Biochemist: How does a small helical protein grip a surface where acidic side chains, which prefer water, lie among greasy ones, which avoid it? That is the problem for this 69-residue minibinder, whose target is a bacterial NIF system FeS cluster assembly NifU N-terminal domain-containing protein.

The target sequence is: MDLYAEQIIDLSKNPLNRGALANASFTHSGVNTTCGDHVRLYVLVKGGKVKEAMWEGDGCAISIAAASVLTEEMRGKKVEDLGGIKKEDLFEWLGIDHLGPARVKCVTLCLETLQLGLTQEPNL

The starting binder is: SEREIRRLLEELRRRIESVGRKYPGDKDIIMVMMSFPQLEERAKKSARAFEFGRRFFLKQLDEIEKKNQ

Structure prediction before any mutation:
């Protein structure tokens, strides 16, 4: 047993930044059609930086933990730097060494949702 | 910075050892002690991975002390 498995369980039970944000500059939704996990991201941008990042959704423990750490990482970042976040960063933040293909989709759903949203909102 | 991360890792190591001496039979401190090398290795690769990991390690140490006080 390692402590990182306990971290994922803790984050799934006590998620970070869960909730809606009524004054978001940008929102996007994503779904993993394989397992039915879903996420909606809410991002408030002020002065070219992420002032607030929140999320709603339902899914497995790993997808909840990933949304928590992704939104926490986004806070205070320049919007232009968000595209630099990679799935490998999520793996490192959560202490994940390897996953089967289905679980990789759980981890990356929130990140893929962010990436699609950034593509569709180029003038934030 | 790399220097600040090294300082914080040493501080955390000392706290883990102190808590381990206070409650040597506690299974949670044993898990923390066994997992600390992973945090050290991840800190070499990512400052952010270190920050998330450190936050959780500190939370676990606080809970261990609380449940034993």
């Amino acid at each position: 047993m390692d402590l990182y498995a306990e971290q994922i369980i803790d984050l799934s039970k006590n998620p970070l930044n869960r909730g809606a944000l009524a004054n978001a500059s940008f929102t996007h939704s994503g779904v993993n059609t394989t397992c039915g996990d879903h996420v909606r991201l809410y991002v408030l941008v002020k002065g070219g930086k992420v002032k607030e990042a929140m999320w709603e959704g339902d899914g497995c423990a790993i997808s909840i933990a990933a949304a928590s750490v992704l939104t926490e990482e986004m806070r205070g970042k320049k919007v232009e730097d968000l595209g630099g976040i990679k799935k490998e960063d999520l793996f490192e933040w959560l202490g994940i060494d390897h996953l089967g293909p289905a679980r990789v989709k759980c981890v990356t759903l929130c990140l893929e949702t962010l990436q699609l949203g950034l593509t569709q909102e180029p003038n934030l | 910075s790399e220097r600040e991360i090294r300082r914080l890792l040493e501080e955390l190591r000392r706290r883990i050892e102190s808590v381990g001496r206070k409650y040597p039979g506690d299974k949670d401190i044993i898990m923390v002690m066994m997992s600390f090398p992973q945090l050290e290795e991840r800190a070499k690769k990512s400052a952010r991975a270190f920050e998330f990991g450190r936050r959780f390690f500190l939370k676990q140490l606080d809970e261990i002390e609380k449940k034993n006080q």

Structural biologist: Every structure and outcome here is computed, and none rests on a binding measurement. Each mutant is compared with the template, meaning the best design so far.

Biochemist: Say we put aspartate in place of Phe57 in the binder. Is the prediction a gain, a loss, or no real change in binding?

Structural biologist: A predicted loss. Phe57, on the binder's third helix, rests against the target's Leu3, and with aspartate the binder cannot be placed reliably. A charged carboxylate is probably a poor partner for that hydrocarbon side chain. Phenylalanine stays.

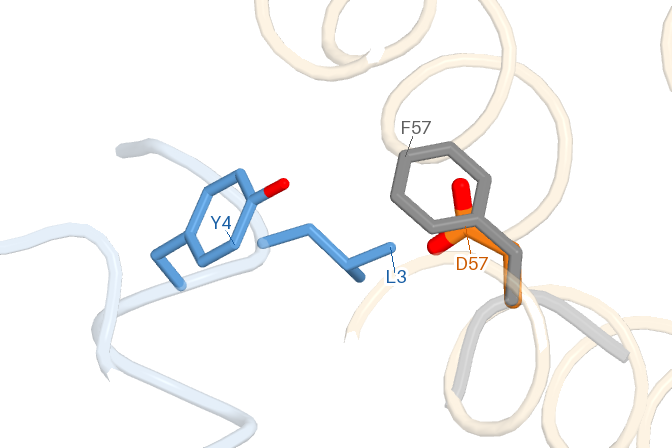
Aspartate in place of Phe57, overlaid on the template's pose near target Leu3 and Tyr4, with the old side chain gray, the new one orange and target residues blue. These views use one predicted model apiece and draw its polar contacts as dashes; the text follows the consensus of the predictions, so the two can differ.

Biochemist: How is predicted binding affected by arginine in place of Lys59?

Structural biologist: Positively. Lysine, on the third helix, forms a salt bridge with the target's Asp10. Arginine keeps it and also hydrogen-bonds to target Asn14, plausibly because its broad guanidinium group can span both partners. Other contacts shift too, with binder Gln38 picking up hydrogen bonds to the target's backbone. This mutant becomes the template.

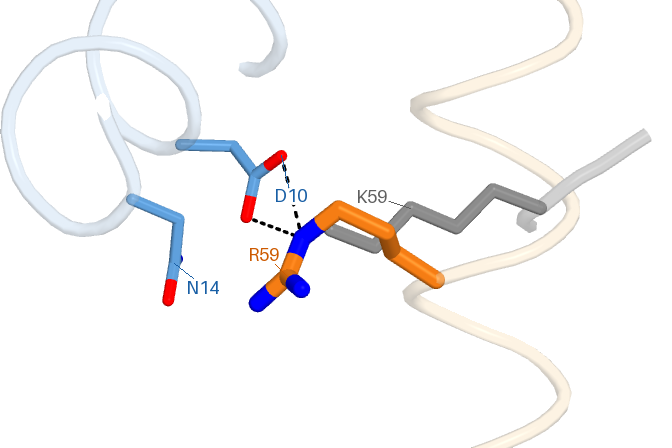
Arginine in place of Lys59, with target Asp10 and Asn14.

Biochemist: Up, down, or flat: where does methionine in place of Arg42 send modelled binding?

Structural biologist: Flat. In this template, the second-helix arginine lies against the target's Tyr4. Methionine touches that residue and the target's Leu3 and Gln7 as well, but the wider contact brings no clear benefit. Arg42 remains.

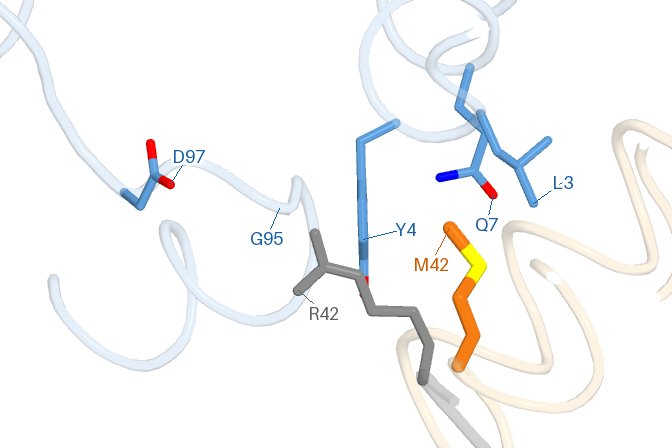
Methionine in place of Arg42, with target residues including Leu3, Tyr4 and Gln7.

Biochemist: Characterise the predicted effect of tyrosine in place of Phe52.

Structural biologist: Strongly favourable: computed binding improves a great deal. Either ring, projecting from the third helix, sits against the target's Val69, Glu72 and Trp93. Tyrosine gives up contacts with target Gln7 and Leu16 but hydrogen-bonds to target Glu73. Its hydroxyl seems to suit the acidic edge of this patch while its ring covers the greasy part. Tyr52 joins the template.

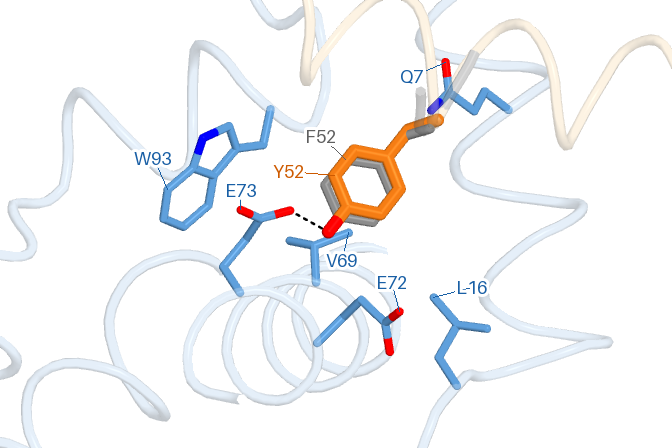
Tyrosine in place of Phe52, with target residues including Val69, Glu72, Glu73 and Trp93.

Biochemist: Is isoleucine in place of Arg48 expected to be affinity-enhancing, affinity-reducing, or neutral?

Structural biologist: Affinity-reducing, in the prediction. Arg48, early in the third helix, pairs with the target's Glu73 and leans on its Trp93. Isoleucine touches both but cannot form the salt bridge, and binder Tyr52 and Arg55 also rearrange their contacts, so the cost may not come from charge alone. Arginine stays.

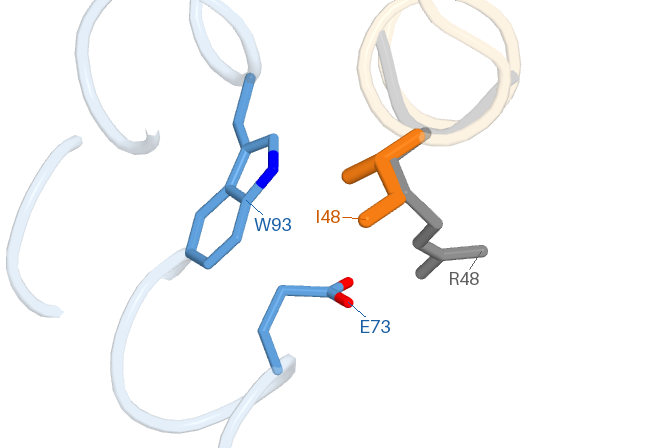
Isoleucine in place of Arg48, with target Glu73 and Trp93.

Biochemist: Suppose the binder has tyrosine in place of Phe56. Gain, loss, or no real change?

Structural biologist: No real change in predicted binding. Both rings reach from the third helix across the target's Leu3, Glu6, Gln7 and Asp10. The hydroxyl finds no new partner, which suggests that the ring does the work. The template keeps phenylalanine.

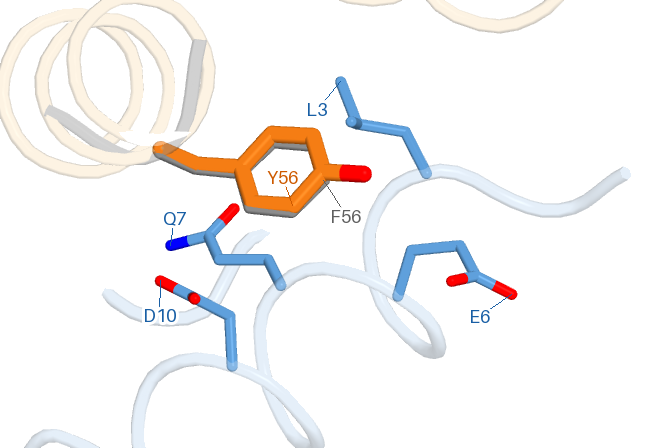
Tyrosine in place of Phe56, with target Leu3, Glu6, Gln7 and Asp10.

Biochemist: How does modelled binding respond to tyrosine in place of Gln60?

Structural biologist: Negatively. This third-helix glutamine hydrogen-bonds to the target's Asp10, whereas tyrosine makes no consistent contact with the target. Beyond the missing bond, a bulky ring may fit this polar spot less well than a flexible chain. Gln60 is retained.

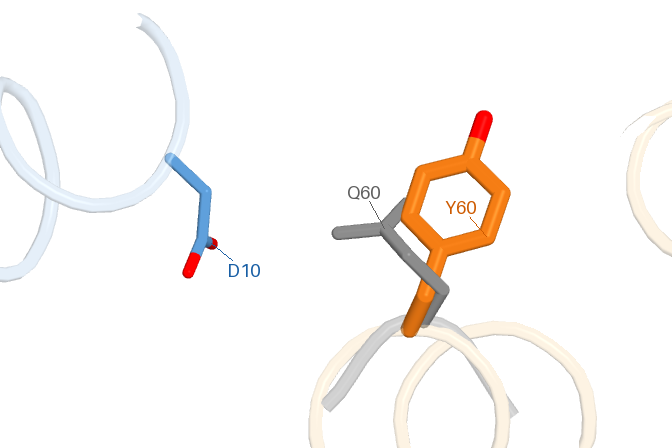
Tyrosine in place of Gln60, with target Asp10.

Biochemist: With leucine in place of Gln38, is computed binding up, down, or flat?

Structural biologist: Down. From the second helix, Gln38 hydrogen-bonds to the backbone of the target's Met1 and Leu3. Leucine still touches that Leu3 but has no amide to make those bonds, which likely explains the drop. Binder Gln60 also loses its bond to target Asp10. Glutamine stays.

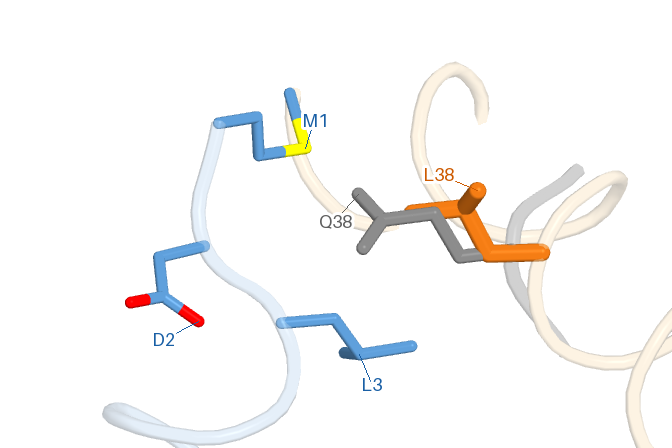
Leucine in place of Gln38, with target Met1, Asp2 and Leu3.

Biochemist: How would you characterise isoleucine in place of Phe56?

Structural biologist: Unfavourable: predicted binding suffers. Isoleucine still meets the target's Gln7 and Asp10 but no longer reaches its Leu3 and Glu6, and several polar contacts nearby are exchanged. A shorter, branched side chain apparently cannot cover what a flat ring does. The template stands.

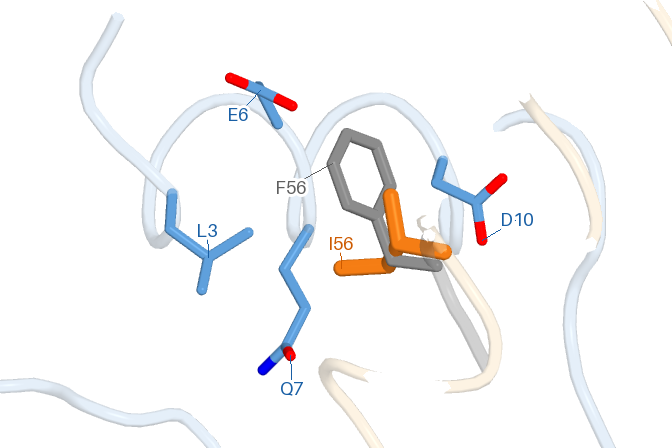
Isoleucine in place of Phe56, with target Leu3, Glu6, Gln7 and Asp10.

Biochemist: Classify glutamine in place of Gly53 by its expected effect on affinity.

Structural biologist: It is modelled as affinity-reducing. Gly53, on the third helix, only grazes the target's Gln7. Glutamine bonds to that residue through its backbone and touches target Leu3, but binder Arg42 trades the target's Leu3 and Gln7 for its Gly95 and Asp97. The added bulk may displace a neighbour, and glycine is kept.

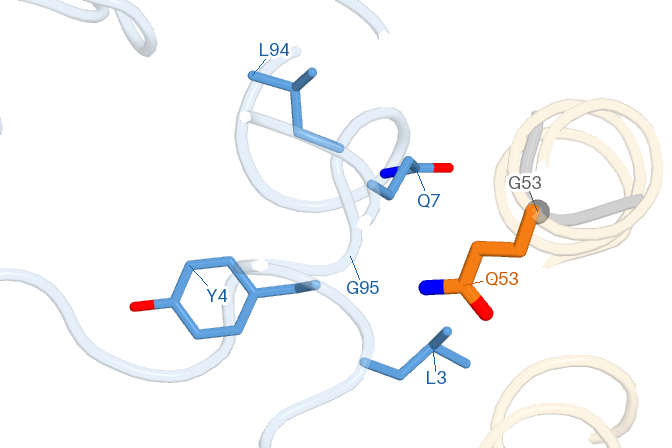
Glutamine in place of Gly53, with target residues including Leu3, Gln7 and Gly95.

Biochemist: Say we put asparagine in place of Arg48. Gain, loss, or no real change?

Structural biologist: A large predicted loss. Asparagine still touches the target's Trp93, but the salt bridge to its Glu73 becomes a hydrogen bond, and binder Gln60 loses its bond to target Asp10. Asparagine fares worse than isoleucine, perhaps because it offers neither a charge nor much hydrocarbon surface. Arg48 remains.

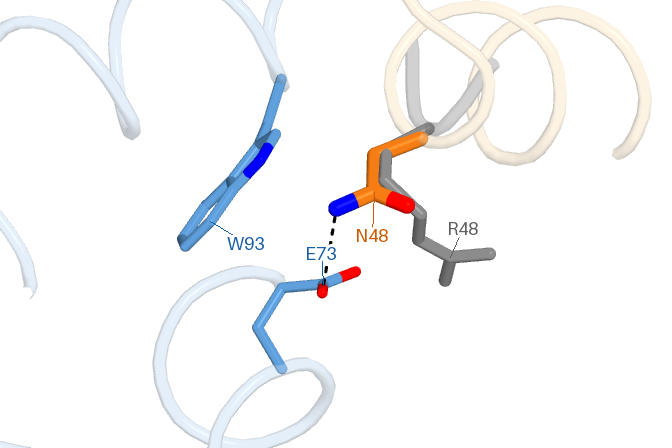
Asparagine in place of Arg48, with target Glu73 and Trp93.

Biochemist: How is computed binding affected by methionine in place of Ser35?

Structural biologist: Positively. Serine, on the second helix, touches only the target's Leu3, while methionine extends to its Met1 and Glu6 too. A long, flexible, nonpolar chain probably fills the space beside the target's N-terminus better. Binder Tyr52 also gains a backbone hydrogen bond to target Gln7. Met35 is carried forward.

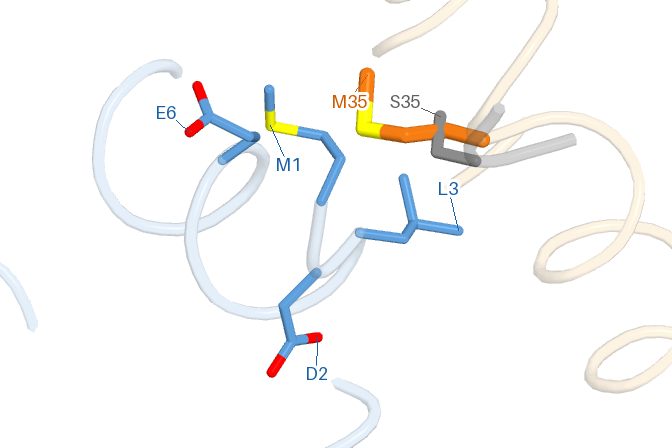
Methionine in place of Ser35, with target Met1, Asp2, Leu3 and Glu6.

Biochemist: Up, down, or flat for lysine in place of Glu51?

Structural biologist: Predicted binding is flat. The third-helix glutamate has no lasting contact with the target, while lysine forms a salt bridge to target Glu73. That pairing may only just repay the cost of shedding water and ordering a flexible chain. The template keeps Glu51.

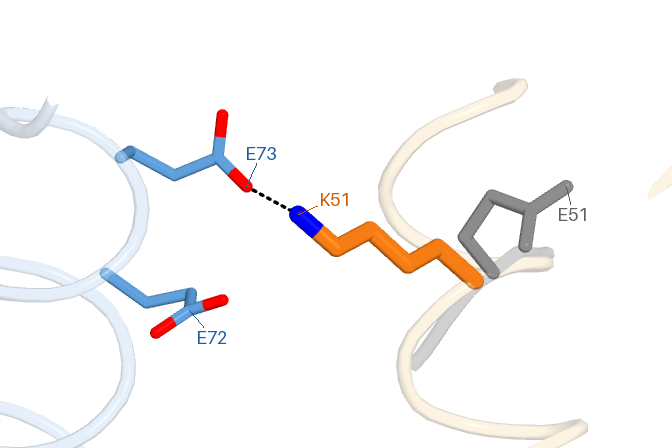
Lysine in place of Glu51, with target Glu72 and Glu73.

Biochemist: Characterise isoleucine in place of Arg48, now that the template carries Met35.

Structural biologist: Neutral: modelled binding is essentially unaltered. Isoleucine again gives up the salt bridge while touching the target's Glu73 and Trp93. The contacts do not explain why it is tolerated here and costly in the earlier template. Arginine stays.

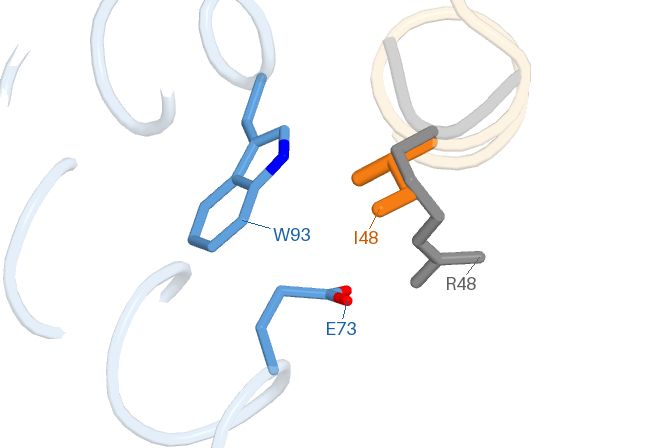
Isoleucine in place of Arg48 in the Met35 template, with target Glu73 and Trp93.

Biochemist: Would you class lysine in place of Gln60 as enhancing, reducing, or neutral for predicted affinity?

Structural biologist: Neutral. Glutamine's hydrogen bond to the target's Asp10 disappears, and lysine merely brushes that residue. The bond therefore looks dispensable, at least when the replacement is flexible and positively charged near an acid. The template is unchanged.

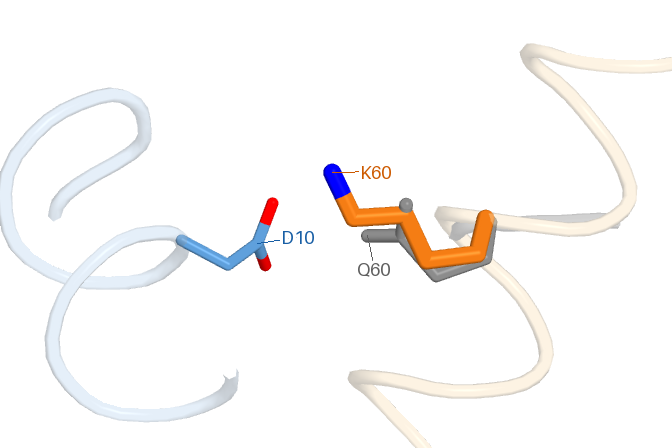
Lysine in place of Gln60, with target Asp10.

Biochemist: Suppose we put asparagine in place of Phe56. Gain, loss, or no real change?

Structural biologist: A large loss in computed binding. Asparagine keeps contact with the target's Asp10 but loses its Leu3, Glu6 and Gln7. With tyrosine tolerated and isoleucine intermediate, the likely requirement is a broad, nonpolar face. Phe56 stays.

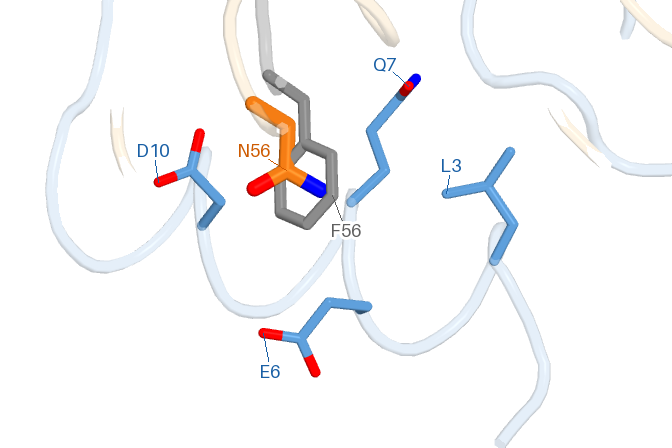
Asparagine in place of Phe56, with target Leu3, Glu6, Gln7 and Asp10.

Biochemist: How is predicted binding affected by leucine in place of Ser46?

Structural biologist: Very negatively. Ser46 sits in the loop between the second and third helices and hydrogen-bonds to the target's Glu92. The mutant yields no trustworthy arrangement of the complex. Leucine lacks the hydroxyl and might also crowd the turn, but these causes cannot be separated. Serine is kept.

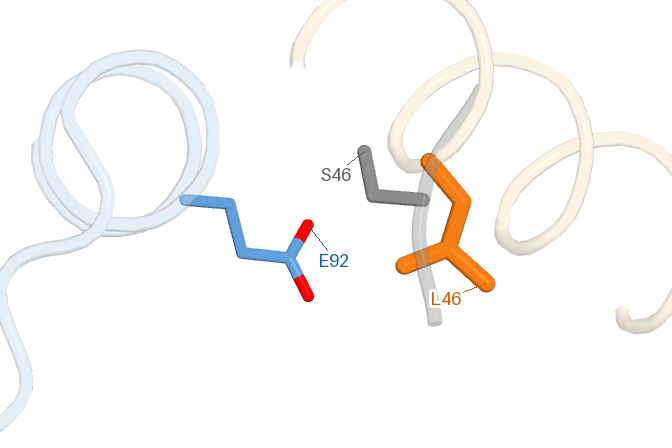
Leucine in place of Ser46, with target Glu92.

Biochemist: Does serine in place of Tyr52 leave modelled binding up, down, or flat?

Structural biologist: Far down. Tyrosine covers the target's Val69, Glu72 and Trp93 and bonds to its Glu73, whereas with serine the binder's position becomes uncertain. A hydroxyl presumably achieves little without the ring that supplies both reach and packing. Tyr52 remains.

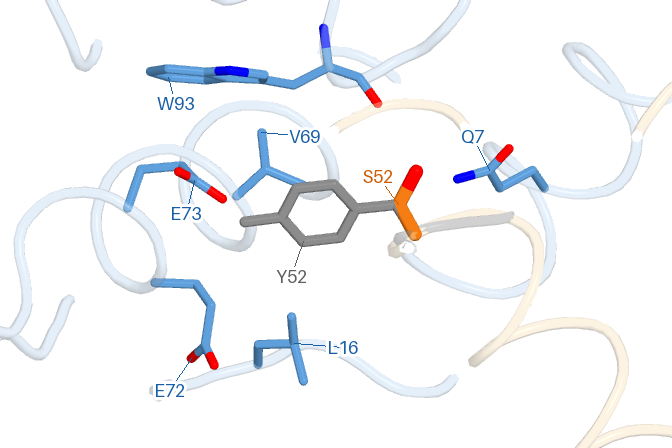
Serine in place of Tyr52, overlaid on the template's pose, with target residues including Val69, Glu72, Glu73 and Trp93.

Biochemist: Characterise the effect of tyrosine in place of Leu39.

Structural biologist: Strongly unfavourable: predicted binding suffers badly. Either side chain, on the second helix, only skims the target's Leu3, and binder Tyr52 loses its backbone bond to target Gln7. These small differences do not account for so large a drop. Leucine stays.

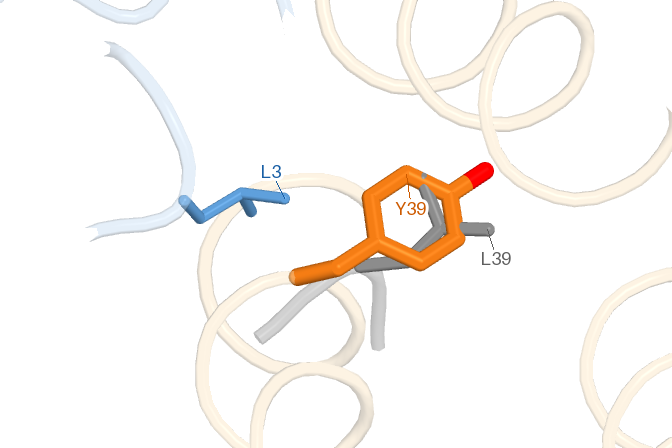
Tyrosine in place of Leu39, with target Leu3.

Biochemist: Which design comes out best overall?

Structural biologist: The one with arginine in place of Lys59, tyrosine in place of Phe52 and methionine in place of Ser35. It is predicted to bind far better than the start, and its interface is modelled with confidence.

Its sequence is: SEREIRRLLEELRRRIESVGRKYPGDKDIIMVMMMFPQLEERAKKSARAFEYGRRFFLRQLDEIEKKNQ

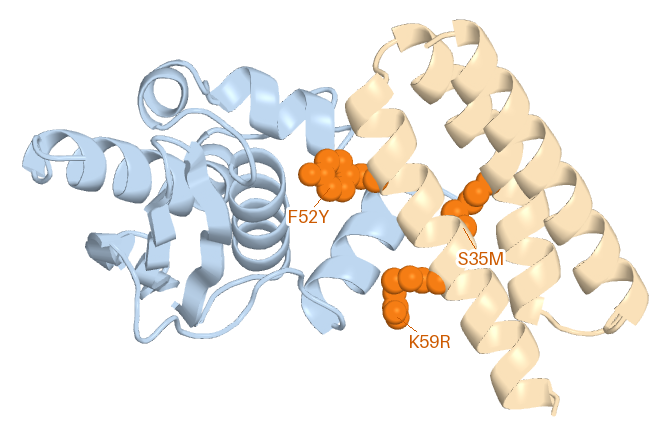
The whole final complex, with the target pale blue, the binder pale orange and binder side chains Met35, Tyr52 and Arg59 as orange spheres.

Biochemist: So what does this target want from a binder?

Structural biologist: The predictions favour aromatic rings along the binder's third helix: tyrosine at 52 for the target's Val69, Trp93 and Glu73, phenylalanine or tyrosine at 56 across its N-terminal helix, and phenylalanine at 57 against its Leu3. On the second helix, they favour a long, nonpolar methionine at 35.

Around that core they prefer well-placed polar groups: binder Arg59 for target Asp10 and Asn14, binder Gln38 for the target's N-terminal backbone, and binder Ser46 for target Glu92. Arginine is the most dependable choice at 48, though isoleucine matches it in one template.

They argue against giving up the rings at binder positions 52, 56 and 57, and against leucine at 38 or 46, asparagine at 48, tyrosine at 39 or 60, and glutamine where Gly53 leaves room. An extra contact alone, even a salt bridge, does not ensure better predicted binding.